# An antibody Fv against an AprI/Inh family metalloprotease inhibitor

The target is a bacterial metalloprotease inhibitor of the AprI/Inh family, from Pseudomonadota, and the sequence here may be one domain of it. The site combines the N-terminal segment, several strands, a proline-containing loop and a helical stretch bearing a tryptophan.

Target: MASSLVLPSAGSLAGQWVITDKGVSCRVRLETQEMSSANGYALTLLTPCPEQLLPASSVAWRPAPDGIELLAHDGSSTVFFSREGNHYRSDIWNDTGKILKRKAG

Starting Fv: VH: QVQLQQSGPRLVRPSQTLSLTCAISGDSITASNVIWSWIRQSPSRGLEWLGRTYYNDRWWNDYAVSVKSRITVNPDTSRNQFTLQLNSVTPEDTALYYCARAVFLGGIKFFDYWGQGTLVTVSS VL: QSALTQPASVSGSPGQSITISCTGTSSDIGGSNSVTWYQQHPDKAPKVLLYYVNRRPSGVSSRFSGSKSGNTASLTISGLQAEDQADYHCSSRTTNSQAVFGGGTKLTVL

Backbone model:
Amino acid sequence: MASSLVLPSAGSLAGQWVITDKGVSCRVRLETQEMSSANGYALTLLTPCPEQLLPASSVAWRPAPDGIELLAHDGSSTVFFSREGNHYRSDIWNDTGKILKRKAG
Amino acid sequence: QVQLQQSGPRLVRPSQTLSLTCAISGDSITASNVIWSWIRQSPSRGLEWLGRTYYNDRWWNDYAVSVKSRITVNPDTSRNQFTLQLNSVTPEDTALYYCARAVFLGGIKFFDYWGQGTLVTVSS
Amino acid sequence: QSALTQPASVSGSPGQSITISCTGTSSDIGGSNSVTWYQQHPDKAPKVLLYYVNRRPSGVSSRFSGSKSGNTASLTISGLQAEDQADYHCSSRTTNSQAVFGGGTKLTVL
Repeated sequence: MASSLVLPSAGSLAGQWVITDKGVSCRVRLETQEMSSANGYALTLLTPCPEQLLPASSVAWRPAPDGIELLAHDGSSTVFFSREGNHYRSDIWNDTGKILKRKAG
Repeated sequence: QVQLQQSGPRLVRPSQTLSLTCAISGDSITASNVIWSWIRQSPSRGLEWLGRTYYNDRWWNDYAVSVKSRITVNPDTSRNQFTLQLNSVTPEDTALYYCARAVFLGGIKFFDYWGQGTLVTVSS
Repeated sequence: QSALTQPASVSGSPGQSITISCTGTSSDIGGSNSVTWYQQHPDKAPKVLLYYVNRRPSGVSSRFSGSKSGNTASLTISGLQAEDQADYHCSSRTTNSQAVFGGGTKLTVL
């Protein structure tokens, strides 16, 4: 068996990230401030994000067992990013999927 | 060695709440790399994932859309167990109910330990 | 209705190889390698047989192998034995990281 991986904590996931799809990108911050209405943590846009890259309803996030879930105000899922090595992908097998990656520097 | 021991009633009347308990030994319910789930099995639907609870700085829950309005999964850290509550049951909820542990291995999730199963009949 | 389609039954004789298919969509089987197979003997809980398409947990015979092409995953059992008579379930995850299962396949060893 491959070894088990520890689920990343909210604190370890917090910080600046870049979402990229089809050459378009924007920057977001995964906050640790709770947003109780969404049952998660606040998501802040650091740059404008086109709707197709990130639905405007995406205002929160939470750690998930195998990824990072972006949430609307009511806690419904807007985008799910699956863990893939050092980054996350919204569609593991397609380049049409979004990539969520730590901001370097 | 991890074992999951189920308990709960085997007969529930329509419109009532189905309640089952899964007691965990050989692991902690707050283990950071595992997920605690309920799955049921019936001839017409096969295996059907219902919901989960897991601990990552706090308790998180996720539920299948088909039961989301009626289901609650609650951890009990003092007894190292978790429960299923399914409200407003109908005969279509008659099934063999399993609790199960899911683990991540190489970033991949699967159910490696299962309870013994509880056949719950919903009938008047 | 199950989210993944499996044949209801398959049969084979001892020593033969058989293959069980599991068909989904680009949103589950086609979109990830999170494909798991479970073996279930009568009156027993399912037991993991393969994960990540073709990886075997410790203690699972090399007679069990898996593959995936497009939206279809396959379980192959070579050198069929009487104890292989069981139900076989495939599972995948959806884009929302929830588990979905096939309807199950009853394998009869003749």

All structures and binding effects described here are computed predictions, and none has been measured in the laboratory. Numbering is sequential along each chain, and antibody residues are marked VH or VL.

In the starting model, CDR-H2 lies against target Arg62, Pro63 and Pro65 and reaches Asn39 and Tyr41. CDR-H3 and CDR-L3 meet at target Asp66, CDR-H1 touches the N-terminal segment, and CDR-L1 rests on target Trp93. Each mutant is compared with the parent sequence, meaning the best design up to that point.

## CDR-H3, CDR-H1 and their neighbours

The combination of VH Leu105 to Phe, VH Lys109 to Ser and VL Thr95 to Ser is predicted to boost affinity greatly. VH Leu105 has no consistent partner, whereas the phenylalanine lies against target Trp93, a natural pairing of aromatic rings. VH 109 gives up a marginal contact with target Asp66, and VL 95 exchanges a brush with target Phe80 for a main-chain hydrogen bond to target Ser77. This mutant alone cannot divide the credit, and all three substitutions enter the parent sequence.

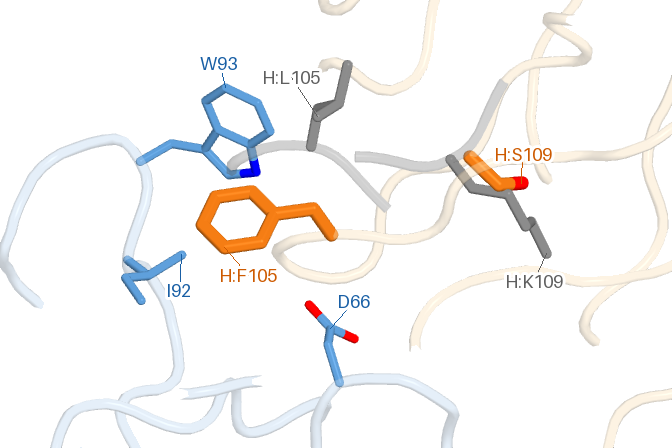
VH Leu105 to Phe and VH Lys109 to Ser near target Asp66, Ile92 and Trp93, with old side chains gray, new ones orange and target residues blue. The close-ups each come from a single predicted structure, whose polar contacts are dashed; the description keeps to bonds found in a majority of the models.

After VH Ser32 to Thr, VH Phe105 to Gly and VL Asn96 to Ser, the Fv is expected to hold the target far more loosely than the parent sequence does. Glycine has no ring to offer target Trp93. VH 32 loses its packing and hydrogen bond with target Leu5 and only grazes Val6, VL 96 leaves target Ser76, and the Fv shifts. I suspect the missing ring, though the other changes may contribute. None is kept.

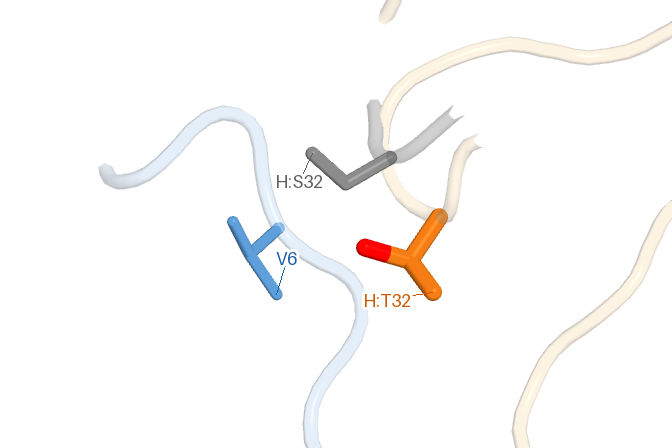
VH Ser32 to Thr beside target Val6, with the old binder superposed on the new pose.

In the mutant with only VH Phe105 to Leu, predicted binding is greatly diminished. Leucine still reaches target Trp93, although VH Tyr54 loses its contact with target Ala64. This isolates VH 105 and suggests that hydrophobic contact alone is insufficient: a broad, flat ring probably fits better than a branched chain. The phenylalanine stays.

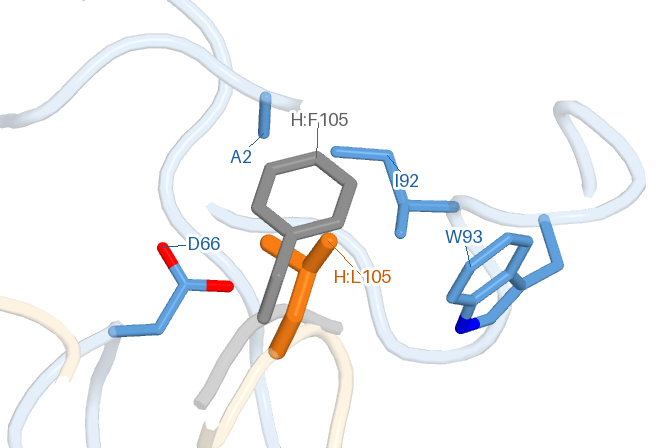
VH Phe105 to Leu with target Ala2, Asp66, Ile92 and Trp93.

## Around target Pro65 and Asp66

The VH Ile35 to Ala substitution strongly boosts computed affinity. Isoleucine sits against target Pro65, which alanine hardly reaches, but the Fv settles differently. VH Arg52 now packs against that proline and is no longer close to the like charge of target Arg62. VH Asn33 gains hydrogen bonds to the backbone of target Leu5 and Leu7, while VH Ser32 releases target Leu5. My inference is that the larger side chain obstructs a better seating. Alanine joins the parent sequence.

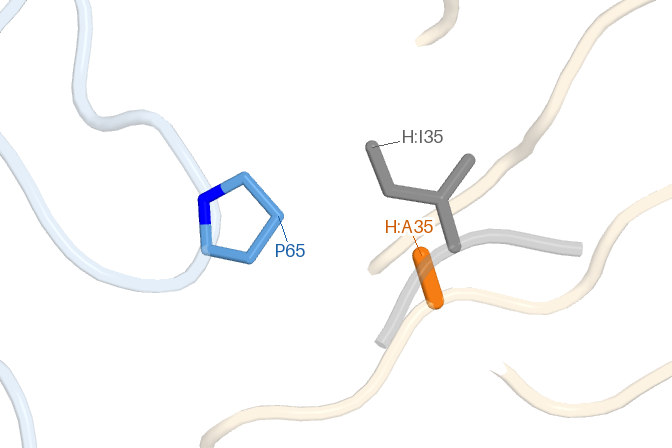
VH Ile35 to Ala beside target Pro65.

With VH Arg58 to Val, VH Phe105 to Asn and VL Asn96 to His, the modelled hold on the target is much looser. Valine cannot reproduce the arginine's salt bridge to target Glu34 or its hydrogen bond to target Asn39. VH Phe105 rests on target Ala2 in this parent, so its partner varies with the pose; the asparagine meets target Ser4 instead. VL 96 goes from glancing contacts to packing against target Ser77. Losing either the charge pair or the ring could explain the result, and the mutant is set aside.

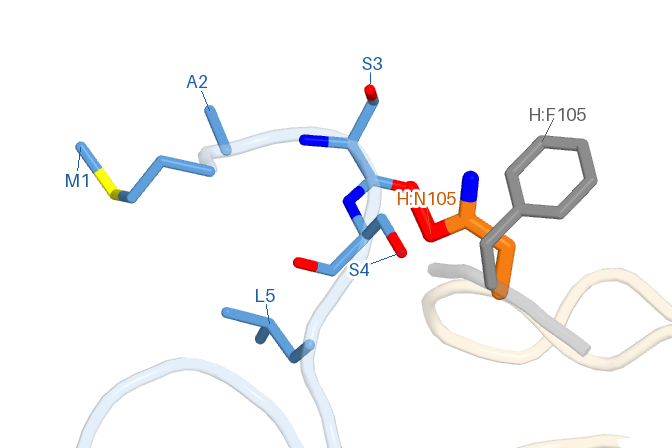
VH Phe105 to Asn beside the target's N-terminal residues, Met1 to Leu5.

For the mutant VH Phe104 to His, predicted binding is roughly preserved. Both rings cover target Pro65 and Asp66, so this position appears to tolerate a more polar ring. The pose shifts, gaining hydrogen bonds from CDR-H2 to target Ala64 and Asn39 but losing those from VH Asn33 to the N-terminal segment. These changes may offset each other. The parent sequence keeps phenylalanine.

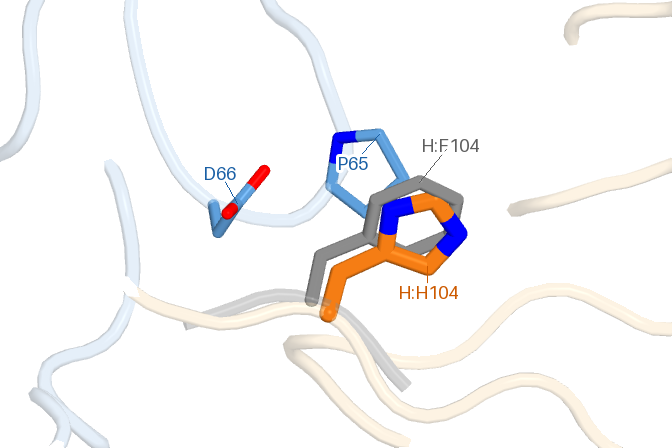
VH Phe104 to His at target Pro65 and Asp66, with the old binder superposed on the new pose.

## The CDR-H2 face and surrounding loops

Together, VH Ser32 to Leu, VH Asp57 to Leu and VL Ser97 to Met are predicted to compromise affinity severely. VH 32 contacts target Val6 either way. VH Asp57 hydrogen-bonds to the backbone of target Ala10 and Gly11, in a helical turn whose amides should suit a carboxylate, while leucine merely leans on Ala10. At VL 97, methionine keeps the contact with target Phe80 but loses the hydrogen bond to target Asp66. Removing these polar partners is a plausible cost, and the parent sequence stands.

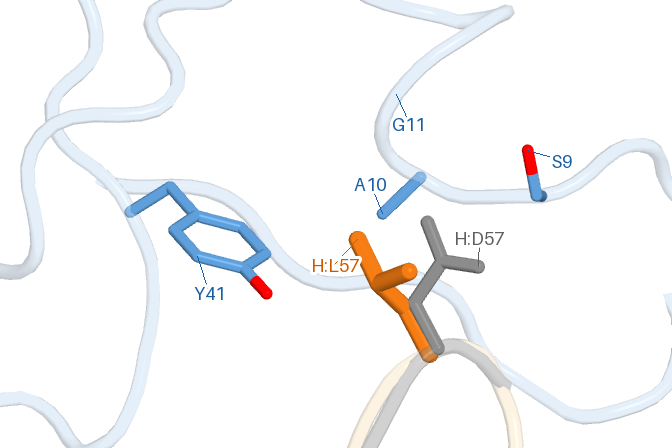
VH Asp57 to Leu with target Ser9, Ala10, Gly11 and Tyr41.

After VH Tyr54 to Trp, VH Trp60 to Asp and VH Ile108 to Ala, the Fv is expected to grip far more weakly. In the parent, VH Tyr54 hydrogen-bonds to target Arg62 and the Pro63 backbone and lies along Pro63 to Pro65, while VH Trp60 covers target Gly40, Tyr41, Arg62 and Pro63. The mutant docks in a different way, with VH Trp54 against target Trp93 and Asn94, and VH Asp60 near the like charge of target Asp91. VH 108 loses a faint contact with target Trp93. The original aromatic pair probably helps fix the orientation, and no substitution is carried forward.

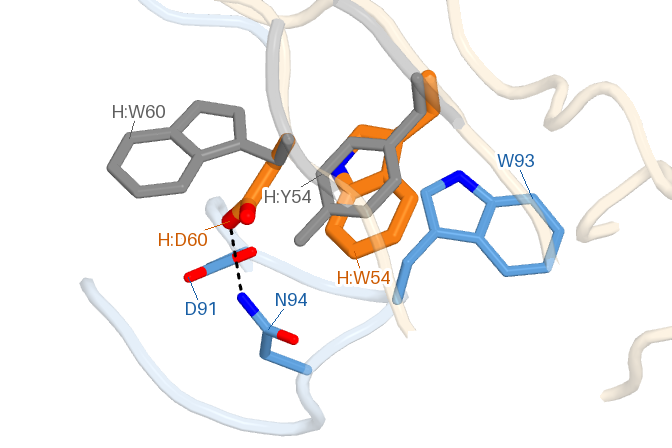
VH Tyr54 to Trp and VH Trp60 to Asp near target Asp91, Trp93 and Asn94, with the old binder superposed on the new pose.

In the mutant combining VH Asn56 to Gln, VL Asn33 to Ile and VL Tyr52 to Trp, computed binding is sharply diminished. The longer glutamine retains the hydrogen bond to the backbone of target Pro8 but loses that to Ala10, along with the packing against Ser9. VL 33 largely withdraws from target Trp93, which either ring at VL 52 contacts. The cost could arise on either side of the interface, and the parent sequence is unchanged.

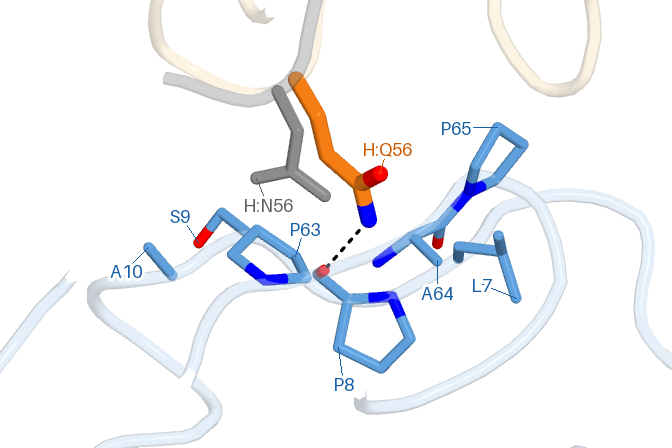
VH Asn56 to Gln between target Leu7 to Ala10 and Pro63 to Pro65.

## Where CDR-L3 meets CDR-H3

The set of VH Trp59 to Phe, VH Phe104 to His and VL Arg93 to Ser is predicted to boost affinity. Neither ring at VH 59 makes a lasting target contact, histidine again takes over the packing at target Pro65 and Asp66, and VL 93 gives up its salt bridge to that aspartate. Meanwhile, the backbone of VH Phe105 gains a hydrogen bond to target Asp66, and that of VH Asn61 switches from target Arg62 to Asn39.

Since the histidine alone is about neutral, the gain presumably needs at least one of the other substitutions. Backbone bonding may compensate for the salt bridge, but the contacts do not fully explain the improvement. All three pass into the parent sequence.

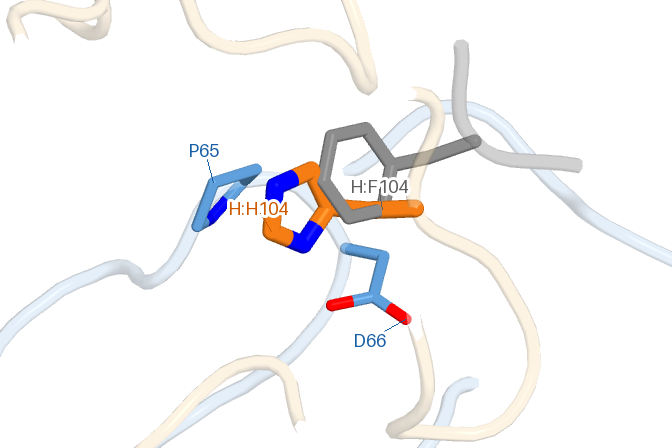
VH Phe104 to His against target Pro65 and Asp66.

After VL Asn96 to Ser, the modelled Fv holds on about as tightly as the parent sequence does. Asparagine contacts target Glu69, Ser77 and Phe80 and hydrogen-bonds to Ser77, whereas serine retains only Glu69. The extra contacts apparently add little net energy, perhaps because water can replace them. Asparagine is retained.

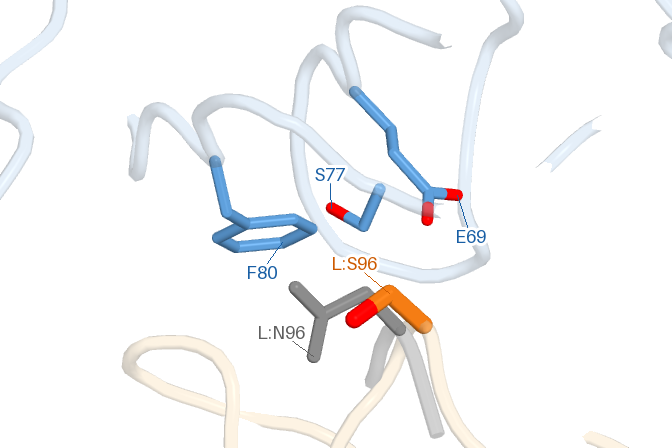
VL Asn96 to Ser with target Glu69, Ser77 and Phe80.

## The VH loops along target Arg62 to Asp66

For the mutant with VH Tyr54 to Ile, VH Asn56 to Ile and VL Tyr52 to Trp, predicted binding is much diminished. VH Ile54 reaches only target Pro65 and lacks the tyrosine's hydrogen bonds. VH Ile56 packs against target Leu7 and Pro63 to Pro65, but cannot bond to the backbone of Pro8 and Ala10. VL 52 stays on target Trp93 as the pose shifts. Hydrophobic packing seems a poor replacement for this polar network, although VL Trp52 is never tested alone and could share the blame. The mutant is dropped.

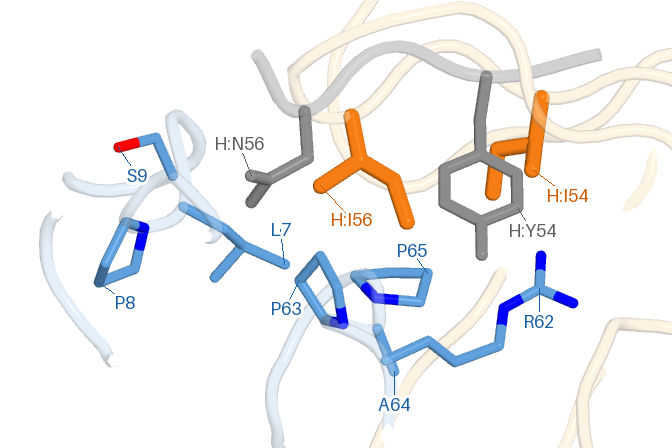
VH Asn56 to Ile and VH Tyr54 to Ile with target Leu7 to Ser9 and Arg62 to Pro65.

The VH Asn56 to Gly substitution largely spares computed affinity. Glycine loses the hydrogen bonds to target Pro8 and Ala10 and only skims the surface. Neighbouring VH Asp57 adjusts, releasing target Gly11 while gaining packing against Ala10 and a hydrogen bond to Tyr41. The asparagine thus looks dispensable, so the losses in the glutamine and isoleucine mutants more likely reflect added bulk or their accompanying substitutions. The parent sequence keeps asparagine.

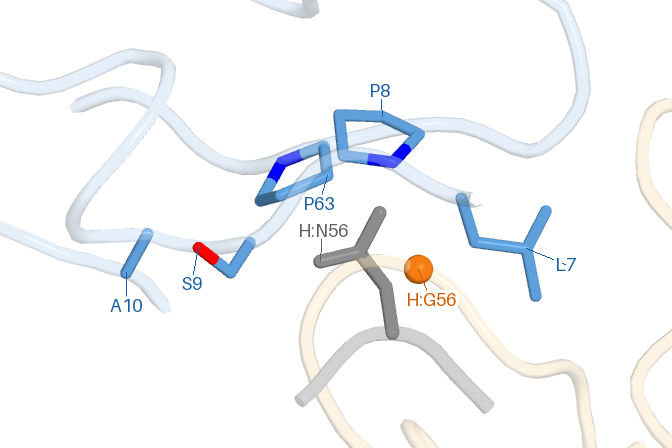
VH Asn56 to Gly near target Leu7 to Ala10 and Pro63.

After VH Trp60 to Ala, the Fv is expected to hold the target far more loosely. The indole spans target Gly40, Tyr41, Arg62 and Pro63, a surface that a methyl group cannot cover. The mutant cannot be placed reliably on the target, so its contacts are unknown, but the result supports an anchoring role for the tryptophan, which stays.

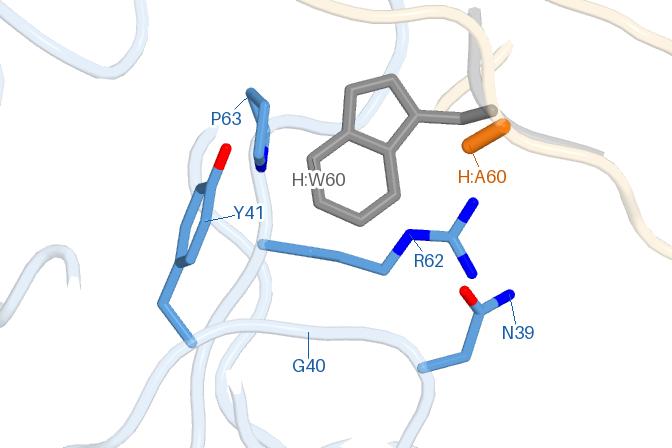
VH Trp60 to Ala, with the mutant superposed on the parent's pose beside target Asn39 to Tyr41, Arg62 and Pro63.

In the mutant carrying VH His104 to Phe, VH Gly106 to Val and VL Ser95 to Ala, predicted binding falls steeply. VH 104 still covers target Pro65 and Asp66 and adds a backbone hydrogen bond to Ser4. Valine gains packing against target Ile92 and keeps the backbone bond to Trp93. However, target Asp66 loses its hydrogen bonds from VL 95 and the backbone of VH 105 and 106, and target Trp93 loses contact with VH Phe105 and VL Arg55. Given the earlier tolerance of either ring at VH 104, I suspect the valine or the missing hydroxyl. None is adopted.

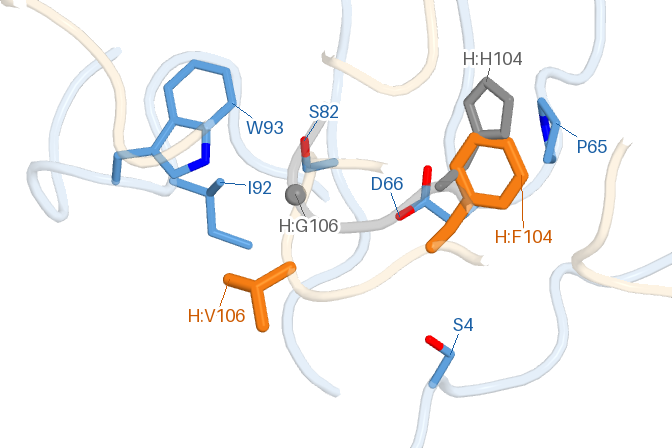
VH Gly106 to Val and VH His104 to Phe with target Ser4, Pro65, Asp66, Ser82, Ile92 and Trp93.

## The whole interface

The best design overall carries VH Ala35, Phe59, His104, Phe105 and Ser109, with VL Ser93 and Ser95. It is predicted to bind far better than the starting Fv, and its interface is modelled with confidence.

Final Fv: VH: QVQLQQSGPRLVRPSQTLSLTCAISGDSITASNVAWSWIRQSPSRGLEWLGRTYYNDRFWNDYAVSVKSRITVNPDTSRNQFTLQLNSVTPEDTALYYCARAVHFGGISFFDYWGQGTLVTVSS VL: QSALTQPASVSGSPGQSITISCTGTSSDIGGSNSVTWYQQHPDKAPKVLLYYVNRRPSGVSSRFSGSKSGNTASLTISGLQAEDQADYHCSSSTSNSQAVFGGGTKLTVL

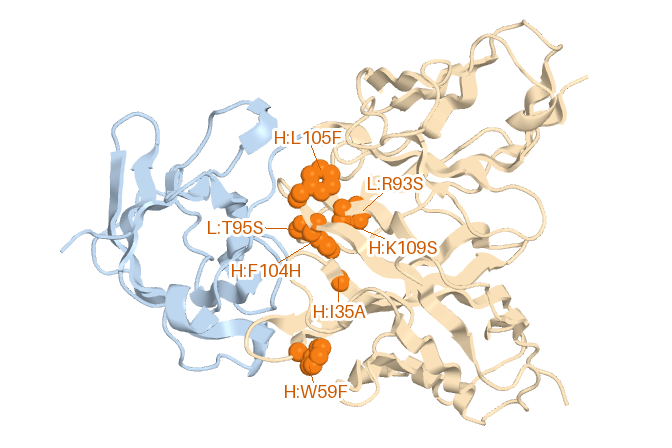
The final complex, with the target pale blue, the Fv pale orange and side chains that differ from the start as orange spheres.

The predictions most clearly favor tryptophan at VH 60 over target Tyr41, Arg62 and Pro63, phenylalanine at VH 105 near target Trp93 and the N-terminal segment, and a small side chain at VH 35 beside target Pro65. Each preference is supported by a single substitution.

Less directly, the combined mutants favor a hydrogen-bonding tyrosine at VH 54, aspartate at VH 57 for the backbone of target Ala10 and Gly11, and arginine at VH 58 opposite target Glu34. Target Asp66 appears well served by the hydroxyl of VL Ser95 and the backbone around VH Gly106, without a salt bridge from VL 93. There is latitude for either phenylalanine or histidine at VH 104, glycine at VH 56 and serine at VL 96.

The models argue against shrinking VH Trp60 or VH Phe105 and against restoring bulk at VH 35. More tentatively, they disfavor hydrophobic replacements that strip hydrogen bonds from target Arg62 and Asp66.